Interviewer: The binder, a nanobody, covers a patch of strands and adjoining loops on a DUF4253 domain-containing protein from Gammaproteobacteria.

The target is: MGLDISFVACPRDDITEAGAFRKVNALLQWVNNNVMAVANCAYIPISKEDLEKLQGTLNQLTTDNCQELFPTQEGFFYGSTEYDEHYWEDVADVKAWVDETLAHFEFEENILFFSAWW

The starting nanobody is: QVQLQESGGGLVQAGGSLRLSCTTSGRSFILLQLSWFRQAPGEEREFVGAINQLNGNTYYADSVKGRFTISRDNAKNTFYLQMNSLKTEDTAVYYCAALAVDVEGDTLEYFYYWGQGTQVTVSS

Backbone model:
């Protein structure tokens, strides 16, 4: 049991997992606030522009602004809401994934979806 | 286009069990998620549970956890809602729903599709 986040790519012939994160509740909060309200198990389309916005947010994070720009979210099974070393490891993991995806993902040939299960 | 057809509804006594079926059909689509909803008279449609087509994970509303189970048979293009330990408050029209990507056109589009519903009545 726990918050599972999946980015799902849908090319014309199948669906695949494009990314996965566990208990990164700040990412769930970011999508909820910046893309659209997230219901449990819902698929939310993520545009290239959405990822560019996320990339910009992650690139400017500091210990002084993270609670405003990339806040954690309370919830049953969401994991810790502390802004500690694990929070920053998660930020780095998400940033690495976003950077790679913006460099290589073919948005014109695929739909990218965000999905969260908790 | 996806078409959904529910079956298996009926009258059952409290404490009993019932299994609903939803058959998916159509062409040129990719399923992302299959779900069950229900609607009692005078109430809004309520989420019951869902299955993720990529990994098979299931999720349920708190009101049915431990009593209801979703499963699928991809060979028959059918998914099921097994309802156990039924209560009178489970009385409702049950709908299956699908999120699917239409792959026929030049641009990929996604849509939500709904069945017509099947009545479940739980008597005391």
């Amino acid at each position: 049991m726990g918050l599972d986040i999946s980015f799902v790519a849908c090319p014309r012939d199948d669906i695949t997992e494009a990314g996965a994160f566990r208990k990164v509740n700040a990412l769930l909060q970011w999508v909820n606030n910046n893309v659209m309200a997230v219901a449990n198990c819902a698929y939310i389309p993520i545009s290239k522009e959405d990822l560019e916005k996320l990339q910009g947010t992650l690139n400017q994070l500091t210990t002084d602004n993270c609670q405003e720009l990339f806040p954690t979210q309370e919830g049953f099974f969401y994991g810790s809401t502390e802004y500690d070393e694990h929070y920053w490891e998660d930020v780095a993991d998400v940033k690495a994934w976003v950077d790679e995806t913006l460099a290589h993902f073919e948005f014109e040939e695929n739909i990218l979806f965000f999905s969260a299960w908790w | 286009q996806v078409q959904l057809q529910e079956s298996g509804g009926g009258l059952v006594q409290a404490g009993g069990s019932l299994r609903l079926s939803c058959t998916t059909s159509g062409r040129s689509f990719i399923l992302l998620q299959l779900s069950w909803f229900r609607q009692a008279p005078g109430e809004e449609r309520e989420f019951v549970g869902a299955i993720n087509q990529l990994n098979g994970n299931t999720y349920y509303a708190d009101s049915v956890k431990g009593r209801f189970t979703i499963s699928r048979d991809n060979a028959k293009n059918t998914f099921y809602l097994q309802m156990n330990s039924l209560k009178t408050e489970d009385t409702a029209v049950y709908y299956c729903a699908a999120l699917a990507v239409d792959v026929e056109g030049d641009t990929l589009e996604y849509f939500y599709y709904w069945g017509q519903g099947t009545q479940v009545t739980v008597s005391s």

How should we read what follows?

Designer: Every structure and outcome here is a computed prediction, plausible but untested by experiment. Numbering runs sequentially along each chain, with no antibody scheme. Each candidate is made from and compared with the parent, the best design so far.

Interviewer: Start with L32W and Y110M.

Designer: In CDR1, Leu32 lies against target Ile15, Tyr43 and Phe113; in CDR3, Tyr110 meets target Pro45 and Phe113. The candidate ranks lower and has no reliable pose. Tryptophan may be too bulky here, though either replacement could be responsible.

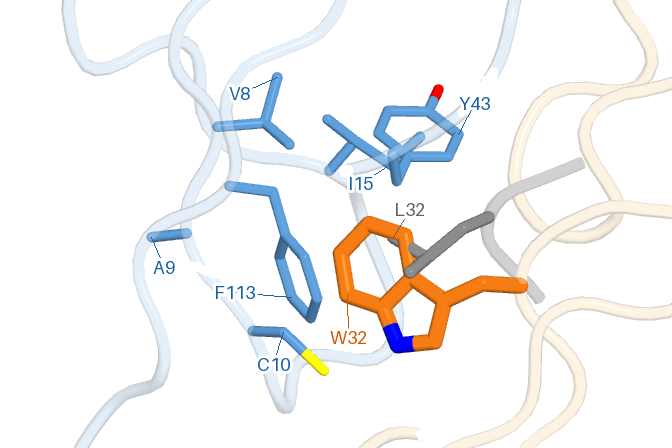
L32W near target Ile15, Tyr43 and Phe113, with the old side chain gray, the new orange and the target's residues blue. The close-ups each come from a single predicted structure, whose polar contacts are dashed; only those that persist from model to model count as bonds in the text.

Interviewer: What about A50Y with G105E?

Designer: Ala50 in CDR2 grazes target Cys41, and the backbone of Gly105 in CDR3 hydrogen-bonds to target Arg12. The pair is predicted to weaken binding. Its placement is uncertain, but both small residues may sit where larger ones fit poorly.

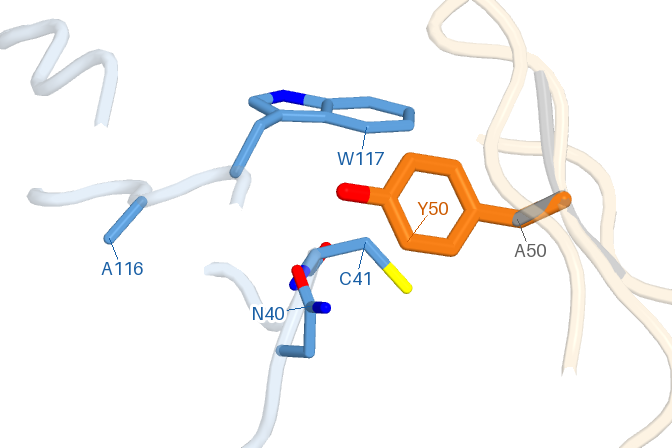
A50Y, overlaid on the parent's pose, near target Cys41 and Trp117.

Interviewer: And I30Y with Y59H?

Designer: Ile30 in CDR1 rests along target Cys10, Arg12, Asp13 and Asp14, while Tyr59 in CDR2 touches target Trp117. This candidate is predicted to bind worse, with no dependable contacts to explain why.

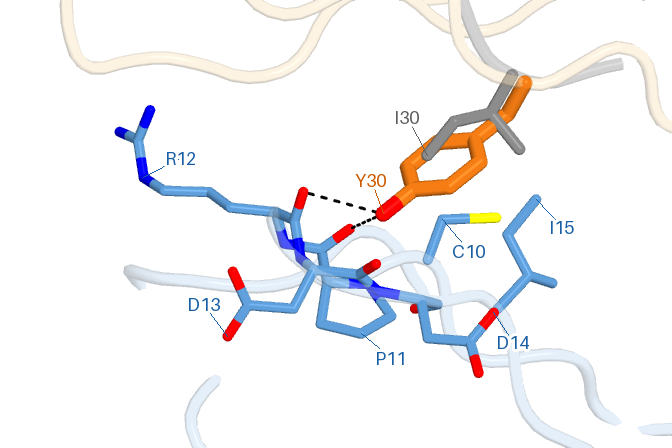
I30Y beside the target stretch from Cys10 to Ile15.

Interviewer: How do Y59E and Y112F fare?

Designer: Tyr59 leans on target Trp117, and Tyr112 in CDR3 has no consistent partner. The ranking hardly moves, so the parent stays. Glu59 keeps that contact, reaches target Cys41 and hydrogen-bonds to target Asn40, suggesting that position 59 can do without a ring.

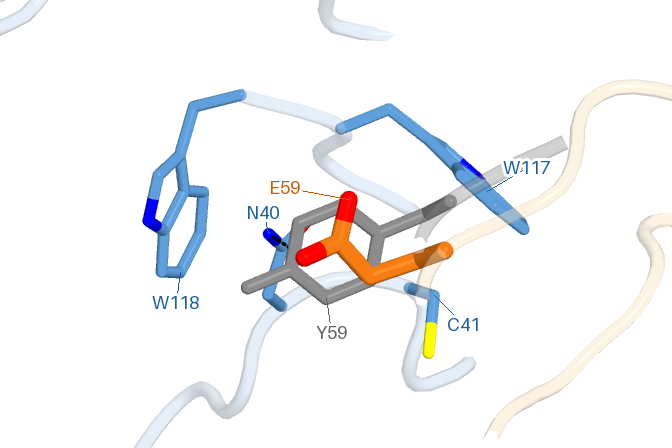
Y59E with target Asn40, Cys41 and Trp117.

Interviewer: Take I30Q and L31D.

Designer: Ile30 lines the target's Arg12 loop, and its neighbor Leu31 brushes target Ile15. By the model, binding is less likely. No clear pose emerges, though the new aspartate might be repelled by target Asp13 and Asp14.

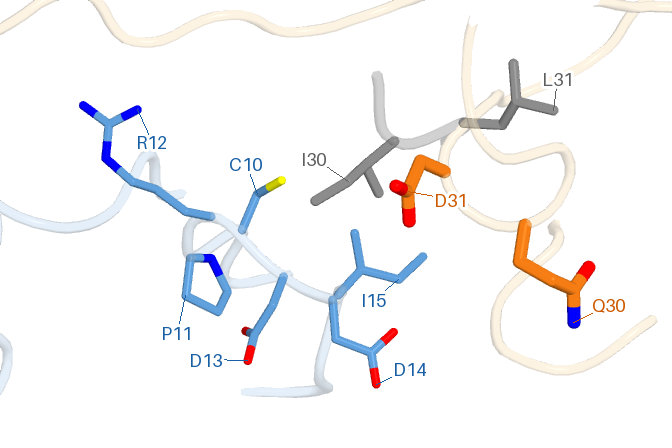
I30Q and L31D, overlaid on the parent's pose, beside target Cys10 through Ile15.

Interviewer: What of E109L with Y112S?

Designer: The binder's Glu109 skims target Ile111, while Tyr112 makes no lasting contact. The candidate ranks lower and cannot be placed reliably. Such sparse contacts leave the loss unexplained.

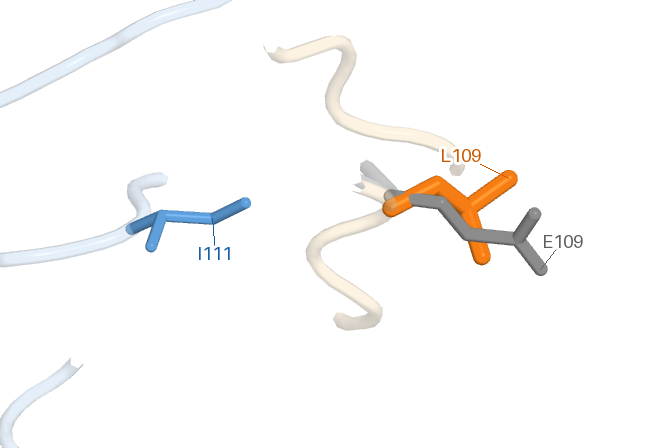
E109L, overlaid on the parent's pose, near target Ile111.

Interviewer: And L54R with V103I?

Designer: Leu54 in CDR2 covers target Ile15, Thr16 and Glu17. Val103 in CDR3 lies against target Arg12 and hydrogen-bonds to it through the backbone. The replacements are predicted to destabilize the complex. The geometry is unresolved, but arginine may substitute poorly for leucine's compact nonpolar surface.

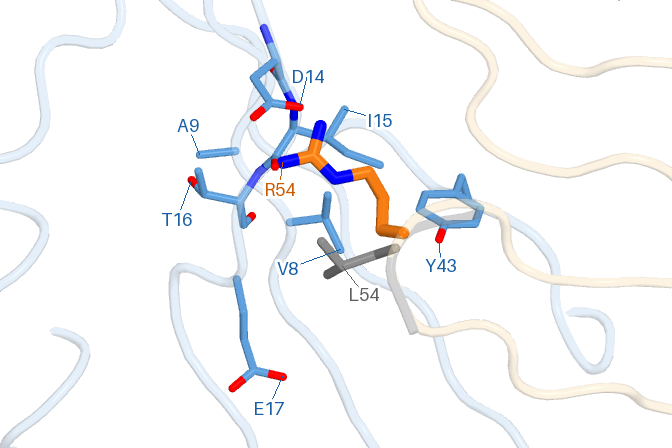
L54R, overlaid on the parent's pose, near target Ile15, Thr16 and Glu17.

Interviewer: What happens with T107E and E109M?

Designer: These CDR3 residues lightly touch target Arg12 and Ile111, respectively. Predicted binding is worse. Glutamate could in principle pair with the arginine, but no trustworthy pose supports that.

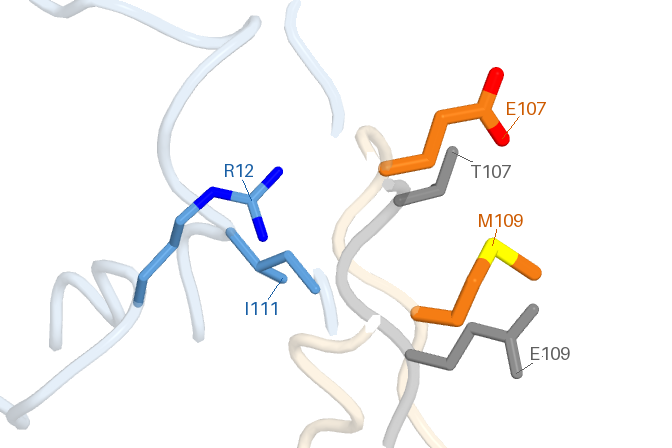
T107E and E109M with target Arg12 and Ile111.

Interviewer: Suppose L32W comes with N52Y.

Designer: Leu32 sits among target Ile15, Tyr43 and Phe113, and Asn52 in CDR2 hydrogen-bonds to that tyrosine. The combination ranks lower. Its pose is uncertain; larger rings may crowd target Tyr43.

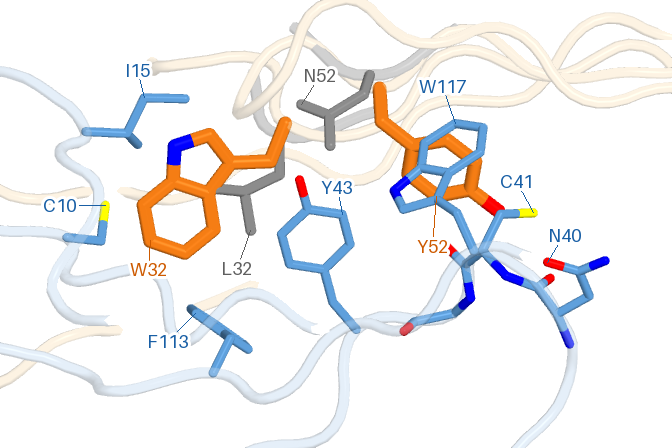
L32W and N52Y, overlaid on the parent's pose, around target Tyr43.

Interviewer: How about Q33K and E109S?

Designer: Gln33 in CDR1 hydrogen-bonds to the backbone of target Cys41 and touches target Tyr43; the binder's Glu109 just reaches target Ile111. This candidate is predicted to bind far worse. No firm pose results, but burying lysine's charge beside aromatic rings could be costly.

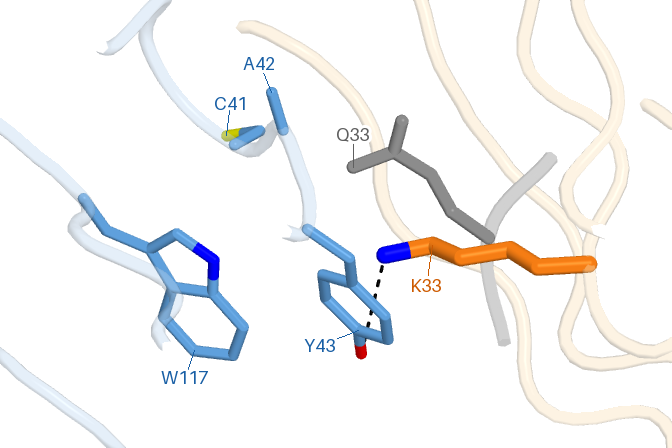
Q33K with target Cys41, Tyr43 and Trp117.

Interviewer: And I30L with Y59F?

Designer: Ile30 contacts the target's Arg12 loop, and Tyr59 its Trp117. The model makes this candidate less likely to bind and leaves its position unclear. Altered branching or the missing hydroxyl might matter.

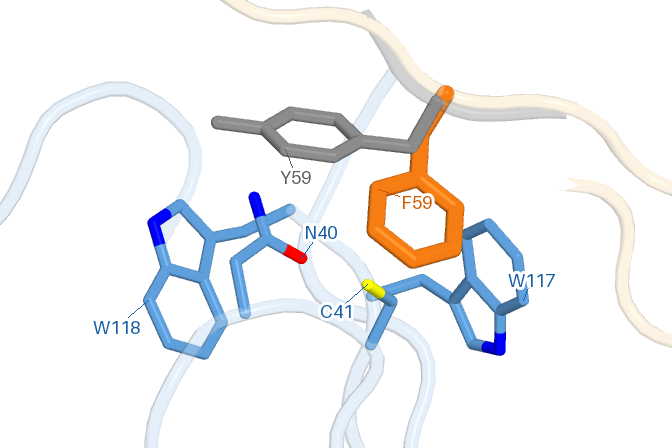
Y59F, overlaid on the parent's pose, near target Asn40 and Trp117.

Interviewer: What do V103T and T107V do?

Designer: Val103 holds target Arg12 by close contact and a backbone hydrogen bond, while Thr107 only grazes it. The candidate ranks higher and becomes the parent. Both new residues keep those contacts. Elsewhere, binder Ile30, Asn52 and Leu54 gain packing against target Ile15, Tyr43 and Val8, respectively, while Tyr59 leaves target Trp117. The replacements change polarity while preserving shape, so the binder may settle differently, but the local contacts don't explain the gain.

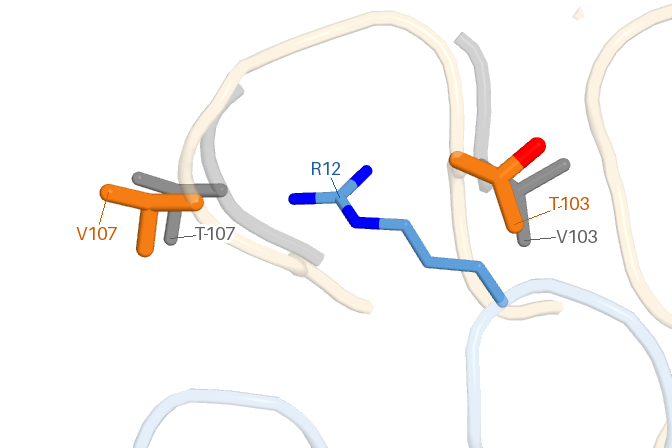
V103T and T107V beside target Arg12.

Interviewer: Consider I30Y with N57F.

Designer: Ile30 now touches target Cys10 and Arg12 through Ile15, and Asn57 in CDR2 meets target Trp117. Predicted binding is about the same, so neither replacement is kept. Tyr30 hydrogen-bonds to the backbone of target Pro11, and Phe57 stays on the tryptophan. Losses elsewhere, including Val101's contact with target Phe113, may offset the gains.

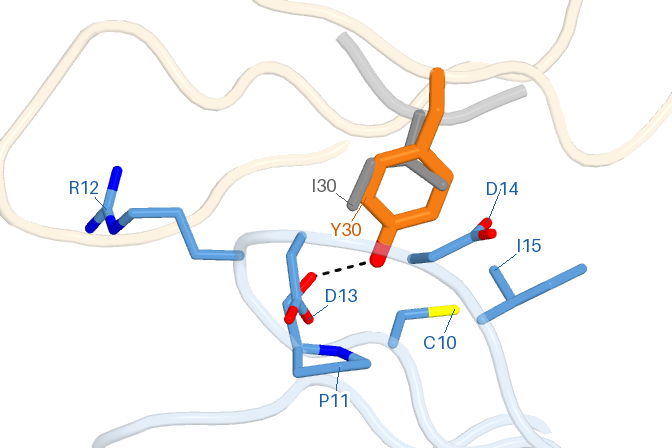
I30Y with target Cys10, Pro11 and Arg12 through Ile15.

Interviewer: What about Q33M and E104G?

Designer: Gln33 still bonds to target Cys41 and touches target Tyr43; Glu104 in CDR3 has no stable contact. Together the replacements are predicted to stabilize the complex, and both carry forward. Met33 gives up the hydrogen bond and nestles against target Tyr43 and Trp117. Binder Ala50, Asn52 and Tyr59 also gain contact with that tryptophan, while Asn57 loses it. A flexible nonpolar chain plausibly suits these rings, although glycine could also help by letting CDR3 bend.

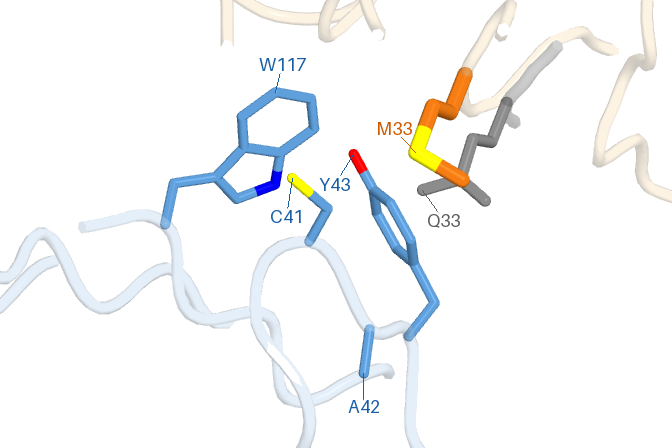
Q33M with target Cys41, Tyr43 and Trp117.

Interviewer: And L31R with L32Y?

Designer: Leu31 brushes target Ile15. Leu32 touches target Tyr43 and Phe113, with a backbone hydrogen bond to the former. The candidate ranks far lower, without a credible pose. As with tryptophan, a ring at position 32 may not fit, though the arginine could contribute.

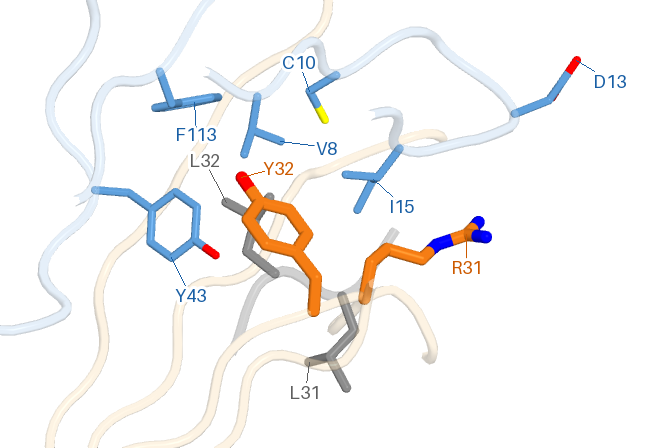
L31R and L32Y near target Ile15, Tyr43 and Phe113.

Interviewer: How do L32I and Y110F compare?

Designer: Leu32 and Tyr110 both border target Phe113, also touching target Tyr43 and Pro45, respectively. The pair is predicted to weaken binding greatly. The new contacts are uncertain, but position 32 may need leucine's particular shape, since isoleucine branches closer to the backbone.

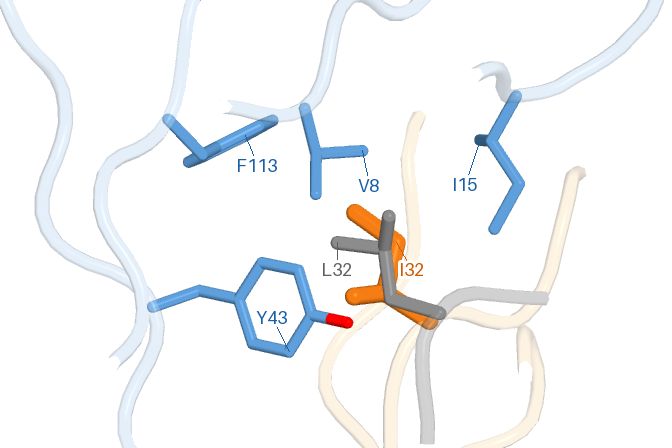
L32I among target Val8, Ile15, Tyr43 and Phe113.

Interviewer: What about Y59S with Y110A?

Designer: Tyr59 now lies against target Asn40, Cys41 and Trp117, and Tyr110 against target Pro45 and Phe113. This candidate is predicted to bind better, and both replacements are kept. Ser59 hydrogen-bonds to target Asn40 and still touches the tryptophan; Ala110 retains target Phe113. Smaller side chains may ease the fit. Glu59 also bonded to that asparagine without a gain, so the bond alone is probably not the explanation.

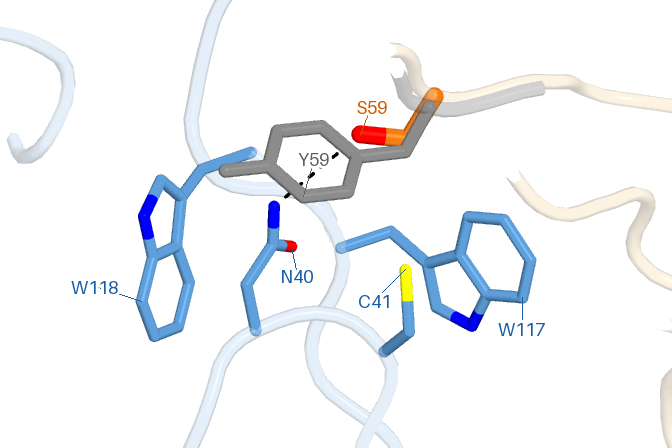
Y59S with target Asn40, Cys41 and Trp117.

Interviewer: Which design is best overall?

Designer: That one, carrying Q33M, Y59S, V103T, E104G, T107V and Y110A. It ranks far higher than the start, and its interface is confidently predicted.

Its sequence is: QVQLQESGGGLVQAGGSLRLSCTTSGRSFILLMLSWFRQAPGEEREFVGAINQLNGNTSYADSVKGRFTISRDNAKNTFYLQMNSLKTEDTAVYYCAALAVDTGGDVLEAFYYWGQGTQVTVSS

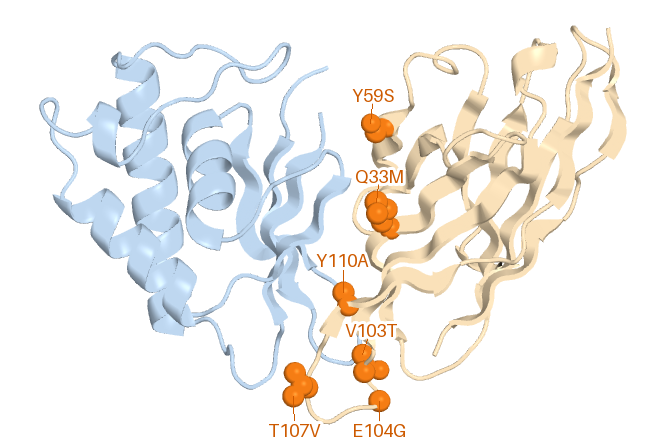
The final complex, with the target pale blue, the binder pale orange and the changed side chains as orange spheres.

Interviewer: So what does this target want from a binder?

Designer: The predictions favor nonpolar, nonaromatic side chains against its aromatic ones: binder Leu32, Met33, Leu99 and Val101 over target Tyr43, Phe113 and Trp117. Alongside, Ile30 lines the target's Arg12 loop, Leu54 covers target Ile15 through Glu17, and Leu108 meets target Arg12 and Ile111. The binder's backbone at 103, 105 and 106 hydrogen-bonds to target Arg12. A small polar residue at 59, facing target Asn40, is favored together with alanine at 110.

The predictions argue against replacing Leu32, putting lysine at 33, or adding bulky rings at 50 and 52. Because the replacements all came in pairs, each preference for a single position remains an inference.